# Shaping a minibinder against a DUF1249 protein

The binder covers a mixed surface of helices, strands and connecting loops on a DUF1249 domain-containing protein from Gammaproteobacteria. Exposed aromatic side chains lie there among acidic and basic ones.

Target sequence, possibly one domain of the protein: MLVDSYILPQWLANPRSFSGLMALYEANFIKLNQLIAGLQECTGQHLSQSDSDHNLHLSVEGRTKYTCELRLTYLFDEAKHPRDDVGPVADPDLITRVFLDARMADVQSWINLSRHEMLRSLHDRYRREIDRRWARNMMLSKWLDYLLDNRHFFPVKQGFRGWSFDQTVDSIKV

Starting minibinder, 79 residues: MSEDEKVREQIEEIFEKVKDRLEELGLSDTIVQLKLYKLKAFSLGEYDWNKNKVDKEDIIEYVKSLGQEFLKDVEERAS

Modelled complex:
Amino acid sequence: MLVDSYILPQWLANPRSFSGLMALYEANFIKLNQLIAGLQECTGQHLSQSDSDHNLHLSVEGRTKYTCELRLTYLFDEAKHPRDDVGPVADPDLITRVFLDARMADVQSWINLSRHEMLRSLHDRYRREIDRRWARNMMLSKWLDYLLDNRHFFPVKQGFRGWSFDQTVDSIKV
Amino acid sequence: MSEDEKVREQIEEIFEKVKDRLEELGLSDTIVQLKLYKLKAFSLGEYDWNKNKVDKEDIIEYVKSLGQEFLKDVEERAS
């Protein structure tokens, strides 16, 4: 087991502080590593199916040398809802930036939130931004706990390519 | 030296100054050094993702504030 003080007590005992936020970033990285095999090398798109939860979709949206961006979302099946007013619905739908060398993960956006909020992490906005970042990352932390409890897992490093949410509405095309 | 390399060097310098201050205060144990390294790695990653979206001066100010908050946190935990 990891050292007690830097995994659990920081963000539980001192939420919304600088130390609490850093510890929350580290906790989310650990949980993502449990969810995704080979996180450091993972590419493409992936689907996780669970008997006790909705289908979960993962897309690796981009990479730098030491970081990547992940899109993680549920996909709701039209067959479970006999209404035909919508195709596949992505909800929740989030972008998470993973700092592989720092072993931290930070939620950049929930799709229902403005992307411009991600640009407010700079100096003069930082104090208010700690609360916003804490809230976003706490939501991810709770969701990852739920996903892991429902045995979600992405077991392969290379996912499929060319698939998109638009394609999940239509029959798969060649 | 490219502007990108100059900014990376400024970020490195910020964290060297934080390290020097922690050593001066006697607060630079192995755990603190690891956390400081991780914060530097995070800061360089933040620069990589924001360098084409935000002025480099604003990024440098942000990174300075991360270093200052780290120093404050280490000092508070030691007292």

All structures here are computed, and every outcome is a prediction about the interface rather than a measurement. Each variant is made from the running best, at first the starting design, and compared with it.

## Around the target's Asp101 and Phe18

Binder Ala41, in helix 2, rests against target Asp101 and Ala102, while binder Tyr62, in helix 3, grazes target Arg133. Does swapping Ala41 to Glu and Tyr62 to Phe leave binding intact?

No, predicted binding is badly impaired, and the starting design stays. The model cannot place this variant reliably. Glutamate might repel Asp101, and phenylalanine lacks a hydrogen-bonding hydroxyl, but this pair cannot separate the two effects.

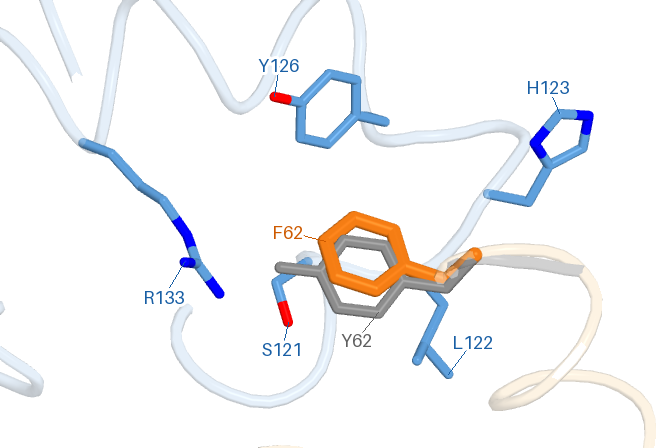
Binder Tyr62 to Phe, laid onto the earlier pose near target Leu122, Tyr126 and Arg133, with the old side chain gray, the new one orange and target residues blue. The close-ups each come from a single predicted structure, whose polar contacts are dashed; the text counts only contacts that most of the models share.

Binder Ile31, in helix 2, has no stable contact with the target, and Phe70, in helix 3, leans on target Phe18. Is the interaction likely to be reinforced by Ile31 to Asn with Phe70 to Leu?

Yes, it is likely reinforced, and both swaps enter the running best. Asn31 makes no lasting contact either, Leu70 only brushes Phe18, and the binder shifts. A smaller side chain may let it settle more comfortably, though the contacts show no clear gain and neither swap can claim the credit here.

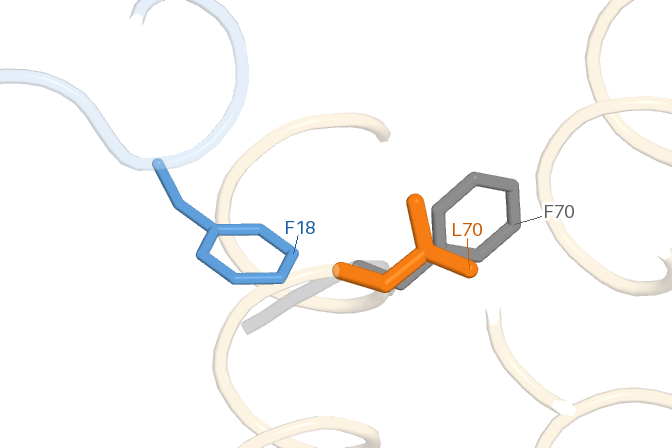
Binder Phe70 to Leu beside target Phe18.

Binder Ala41 offers just a methyl group to target Asp101 and Ala102. How does binding shift, if at all, with Ala41 to Lys?

It shifts upward in the prediction, and Lys41 is carried forward. The lysine lies against the same residues in an adjusted pose. Its positive charge plausibly suits acidic Asp101, although no salt bridge appears in this model.

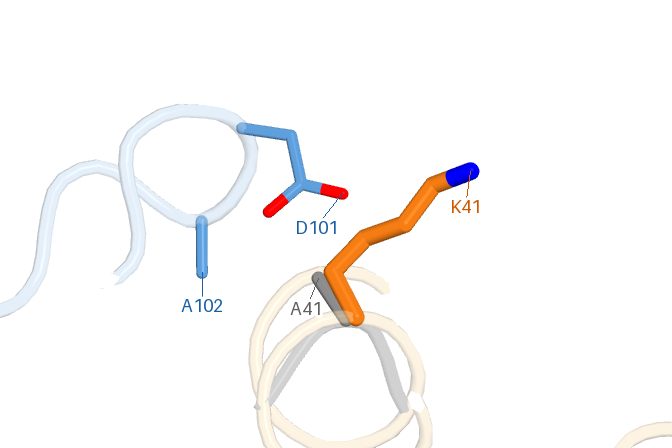
Binder Ala41 to Lys near target Asp101 and Ala102, with the old binder laid onto the new pose.

Binder Glu69, in helix 3, sits against target Phe18. Suppose Glu69 changes to Tyr: what happens to binding?

Predicted binding decreases sharply, so Glu69 stays. No trustworthy pose emerges. An aromatic ring might seem a natural partner for Phe18, but it may be too bulky here, or the lost negative charge may matter near the target's arginines.

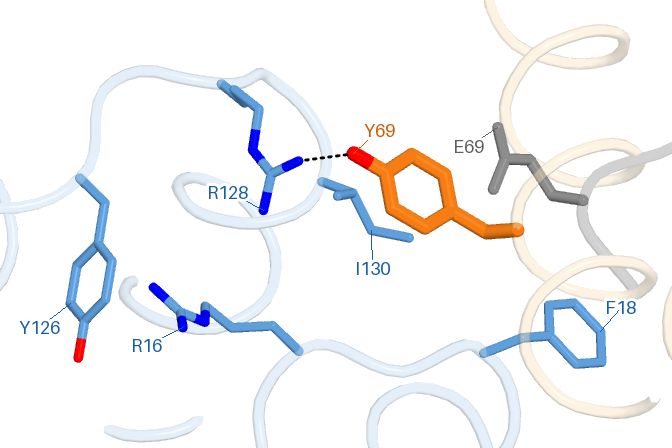
Binder Glu69 to Tyr near target Arg16, Phe18, Tyr126 and Arg128.

Also in helix 3, binder Leu66 presses on target Phe18, and Lys72 lies near the similarly charged target Arg127. Tighter or looser binding after Leu66 to Met and Lys72 to Gln?

Much looser, by prediction, and neither swap is kept. Met66 still meets Phe18, and Gln72 has no steady partner. The binder moves, and its Trp49 loses touch with target Arg63. Relieving a repulsion ought to help, so flexible methionine may fit less well than leucine, but neither swap is tested alone.

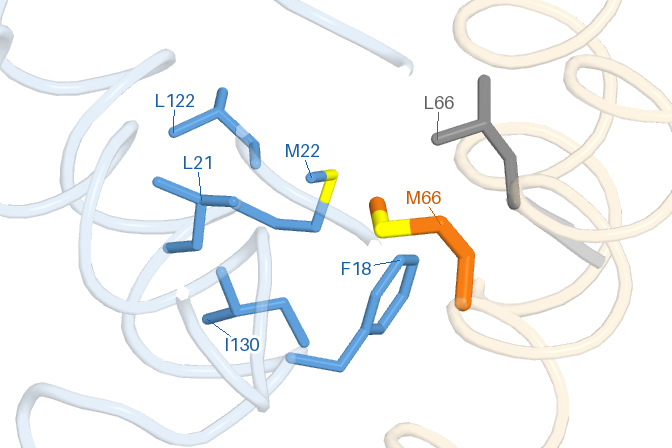
Binder Leu66 to Met among target Phe18, Leu21, Met22, Leu122 and Ile130.

## Charged contacts along the binder's helices

In helix 2, binder Lys38 forms a salt bridge with target Glu26 and a hydrogen bond to the backbone of Ala102. Binder Glu46 pairs with target Arg97 and lies against Phe99. Does binding survive Lys38 to Leu with Glu46 to Phe?

No, it is predicted to suffer heavily, and the running best stands. The variant has no dependable pose. Both swaps replace a paired charge with a hydrophobic group, probably leaving the target's charges poorly satisfied.

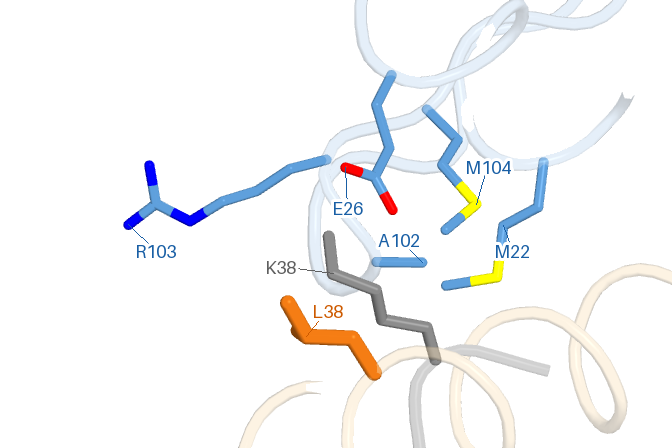
Binder Lys38 to Leu near target Met22, Glu26, Ala102 and Met104.

Binder Asp48, further along helix 2, touches Thr64 in a target loop. Is Asp48 to Glu likely to strengthen the interaction?

No, it is likely undermined, and Asp48 remains. Glu48 still reaches Thr64, but the pose changes and binder Trp49 parts from target Arg63. With the charge unchanged, the extra methylene may be nudging the helix away from its preferred position.

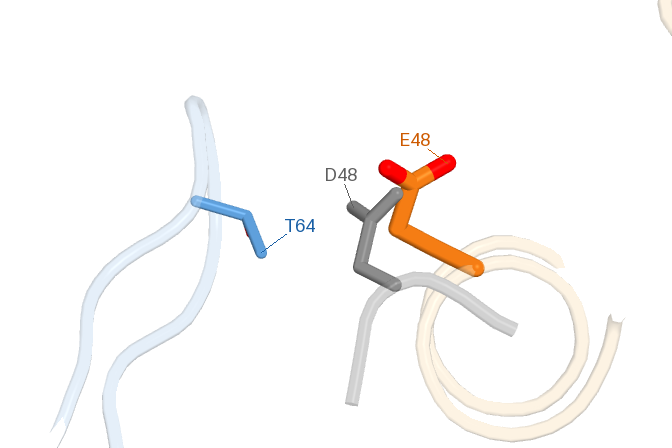
Binder Asp48 to Glu beside target Thr64.

Binder Lys41 lies on target Asp101 and Ala102, and binder Glu69 on target Phe18. Which way does binding move with Lys41 to Val and Glu69 to Arg?

Computed binding moves far downward, and both swaps are dropped. The model finds no convincing placement. Valine gives up the positive charge near Asp101 and is less at home in a helix, while arginine reverses the charge at position 69. Either could be responsible.

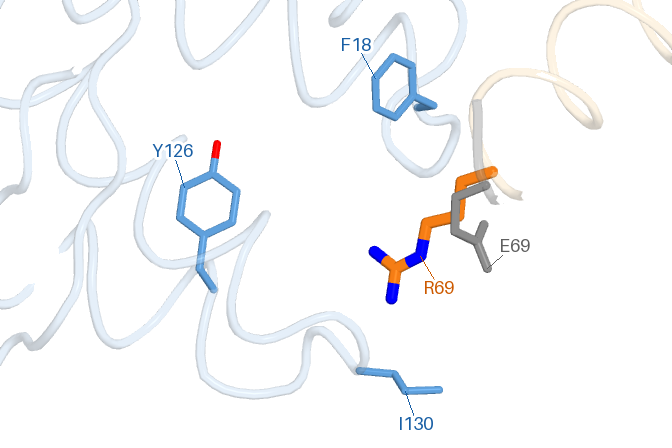
Binder Glu69 to Arg near target Phe18, Tyr126 and Ile130.

Binder Glu46 bridges to target Arg97 and rests on Phe99. What happens to binding if Glu46 changes to Pro?

Expected binding falls steeply, so Glu46 is retained. No reliable complex is predicted. Like phenylalanine before it, proline cannot form the salt bridge, and it may also distort helix 2 by removing a backbone hydrogen bond.

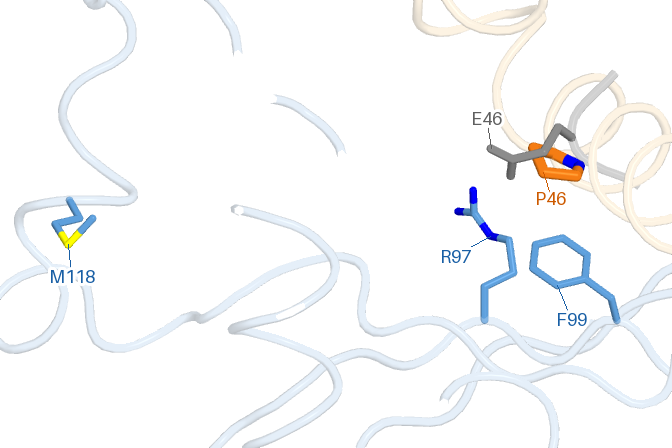
Binder Glu46 to Pro near target Arg97, Phe99 and Met118.

## Ring contacts and the target's Thr64 loop

In the running best, binder Tyr62 nestles against target Met118 and Leu122 and hydrogen-bonds to Arg133. Tighter or looser after Tyr62 to Phe alone?

Far looser in the model, and Tyr62 stays. The binder shifts, and Phe62 holds no steady contact. Only the hydroxyl is removed, which suggests that its bond to Arg133 positions the ring. This swap may also have contributed to the decline when paired with Ala41 to Glu.

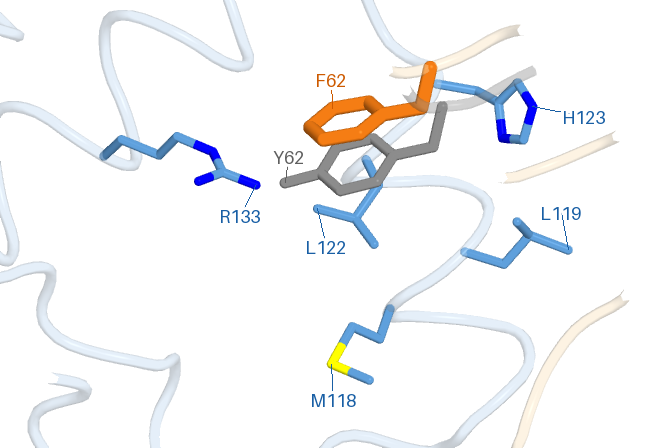
Binder Tyr62 to Phe near target Met118, Leu122 and Arg133.

Binder Leu70 now sits against target Phe18. Does Leu70 to Phe, restoring the starting residue, leave binding intact?

No, it impairs predicted binding, and Leu70 is kept. Phe70 reaches both Phe18 and Met22, but the pose shifts and binder Lys38 loses its hydrogen bond to the target's Ala102 backbone. The larger ring seems to gain local contact at a cost elsewhere, supporting a role for leucine in the earlier paired gain.

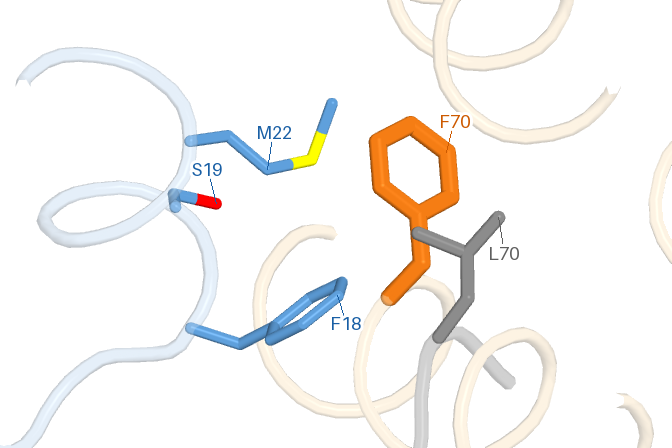
Binder Leu70 to Phe near target Phe18, Ser19 and Met22.

Binder Trp49, in helix 2, spreads across target Gly62, Arg63, Thr64, Thr67, Cys68, Glu69 and Arg97, with a hydrogen bond to Thr67. Binder Arg77, in helix 3, just skims target Ser19. Are Trp49 to Lys and Arg77 to Asn likely to reinforce the interaction?

No, it is likely to be severely undermined, and the running best holds. The model cannot settle on a pose. Losing the broad indole ring is the likelier cause, especially with lysine near Arg97, though Asn77 may contribute.

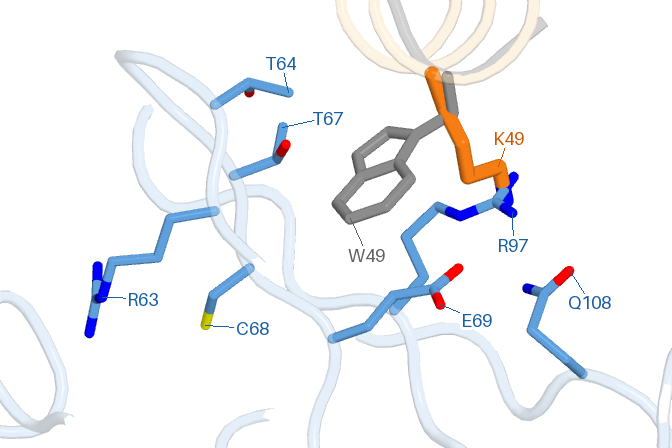
Binder Trp49 to Lys, laid onto the earlier pose near target Arg63, Thr64, Thr67, Glu69 and Arg97.

Binder Asp48 contacts target Thr64. How does binding shift, if at all, with Asp48 to Asn?

It shifts far downward in the prediction, and Asp48 again remains. Asn48 loses steady contact, the binder moves, and its Trp49 leaves target Arg63. Asparagine keeps the size without the charge, whereas glutamate keeps the charge with extra length, so this position appears to need both shortness and acidity.

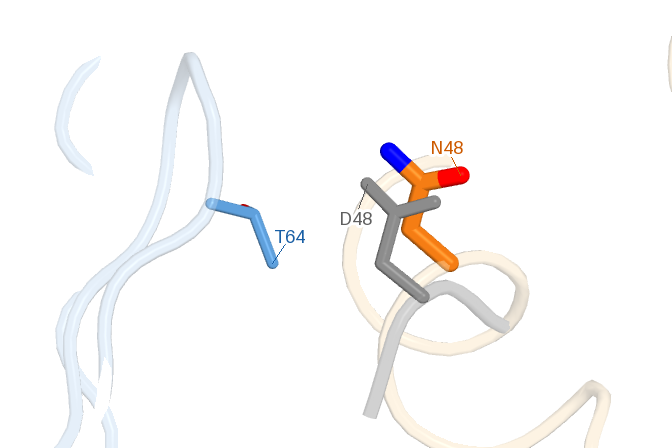
Binder Asp48 to Asn beside target Thr64.

## Helix 2 across the target's strands

Binder Leu34 has no stable target contact, while Phe42 lies on target Tyr25, Phe99 and Met104. Suppose Leu34 changes to Tyr and Phe42 to Met: what happens to binding?

Predicted binding increases, and this variant becomes the running best. Tyr34 hydrogen-bonds to target Glu26, and Met42 keeps the phenylalanine's partners. In the shifted pose, binder Lys38 reaches target Met104, Lys41 forms a salt bridge with Asp101, and the backbone of binder Gly45 bonds to Thr67, which loses its bond to Trp49. The new hydroxyl, a more pliable hydrophobic side chain, or both may account for the gain.

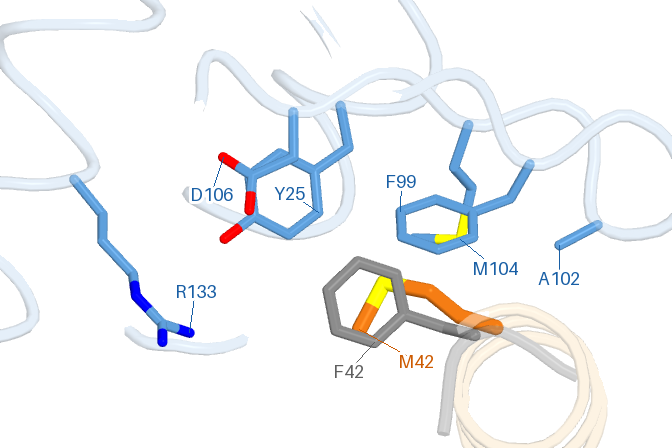
Binder Phe42 to Met among target Tyr25, Phe99, Ala102 and Met104.

Binder Trp49 still covers the target patch around Thr67 and Arg97, now hydrogen-bonding to target Glu69. Binder Asp55, in a loop, has no regular partner. Tighter or looser after Trp49 to Glu and Asp55 to Ser?

Looser, as computed, so neither is adopted. Ser55 makes no steady contact. Glu49 bonds to Thr67 and forms a salt bridge with Arg97, but covers less surface and approaches the negative charge of target Glu69. Hydrogen bonds from binder Tyr34, Gly45 and Asp48 disappear. The new polar contacts probably cannot replace the ring, although that swap is not isolated.

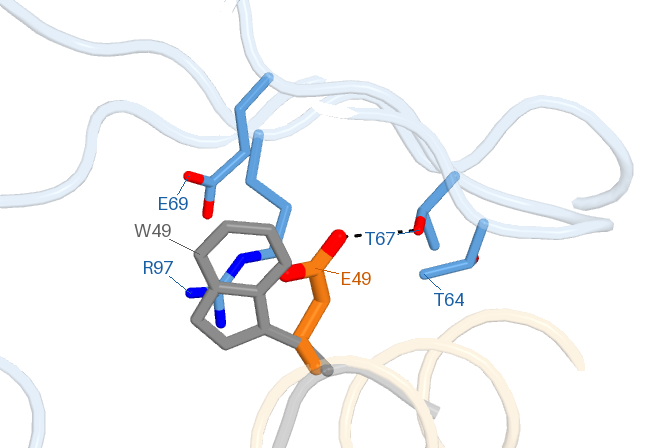
Binder Trp49 to Glu near target Thr64, Thr67, Glu69 and Arg97, with the old binder laid onto the new pose.

## What this target wants

The overall best carries Ile31 to Asn, Leu34 to Tyr, Ala41 to Lys, Phe42 to Met and Phe70 to Leu. Its interface is confidently modelled and predicted to be far better than the starting one.

Final sequence: MSEDEKVREQIEEIFEKVKDRLEELGLSDTNVQYKLYKLKKMSLGEYDWNKNKVDKEDIIEYVKSLGQELLKDVEERAS

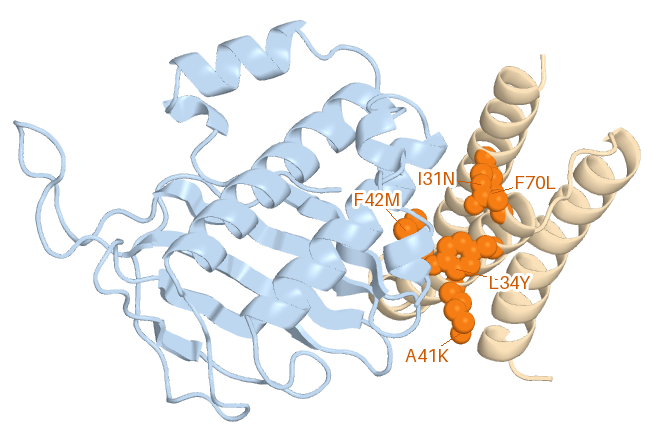
The final complex, with the target pale blue, the binder pale orange and side chains that differ from the start as orange spheres.

On binder helix 2, the predictions favor matched charges: Lys38 facing target Glu26, Lys41 facing Asp101, and Glu46 facing Arg97. They favor a short acid at position 48 beside the Thr64 loop and a broad tryptophan at 49 across the strands. Tyr34 bonding to Glu26 and Met42 against Tyr25, Phe99 and Met104 are supported as a pair.

On helix 3, they favor Tyr62 with its hydroxyl toward target Arg133, and Leu66, Glu69 and Leu70 around target Phe18. They disfavor removing paired charges, putting proline at 46, lengthening or neutralizing Asp48, trading Trp49 for a charged residue, and crowding Phe18 with aromatic rings at 69 or 70.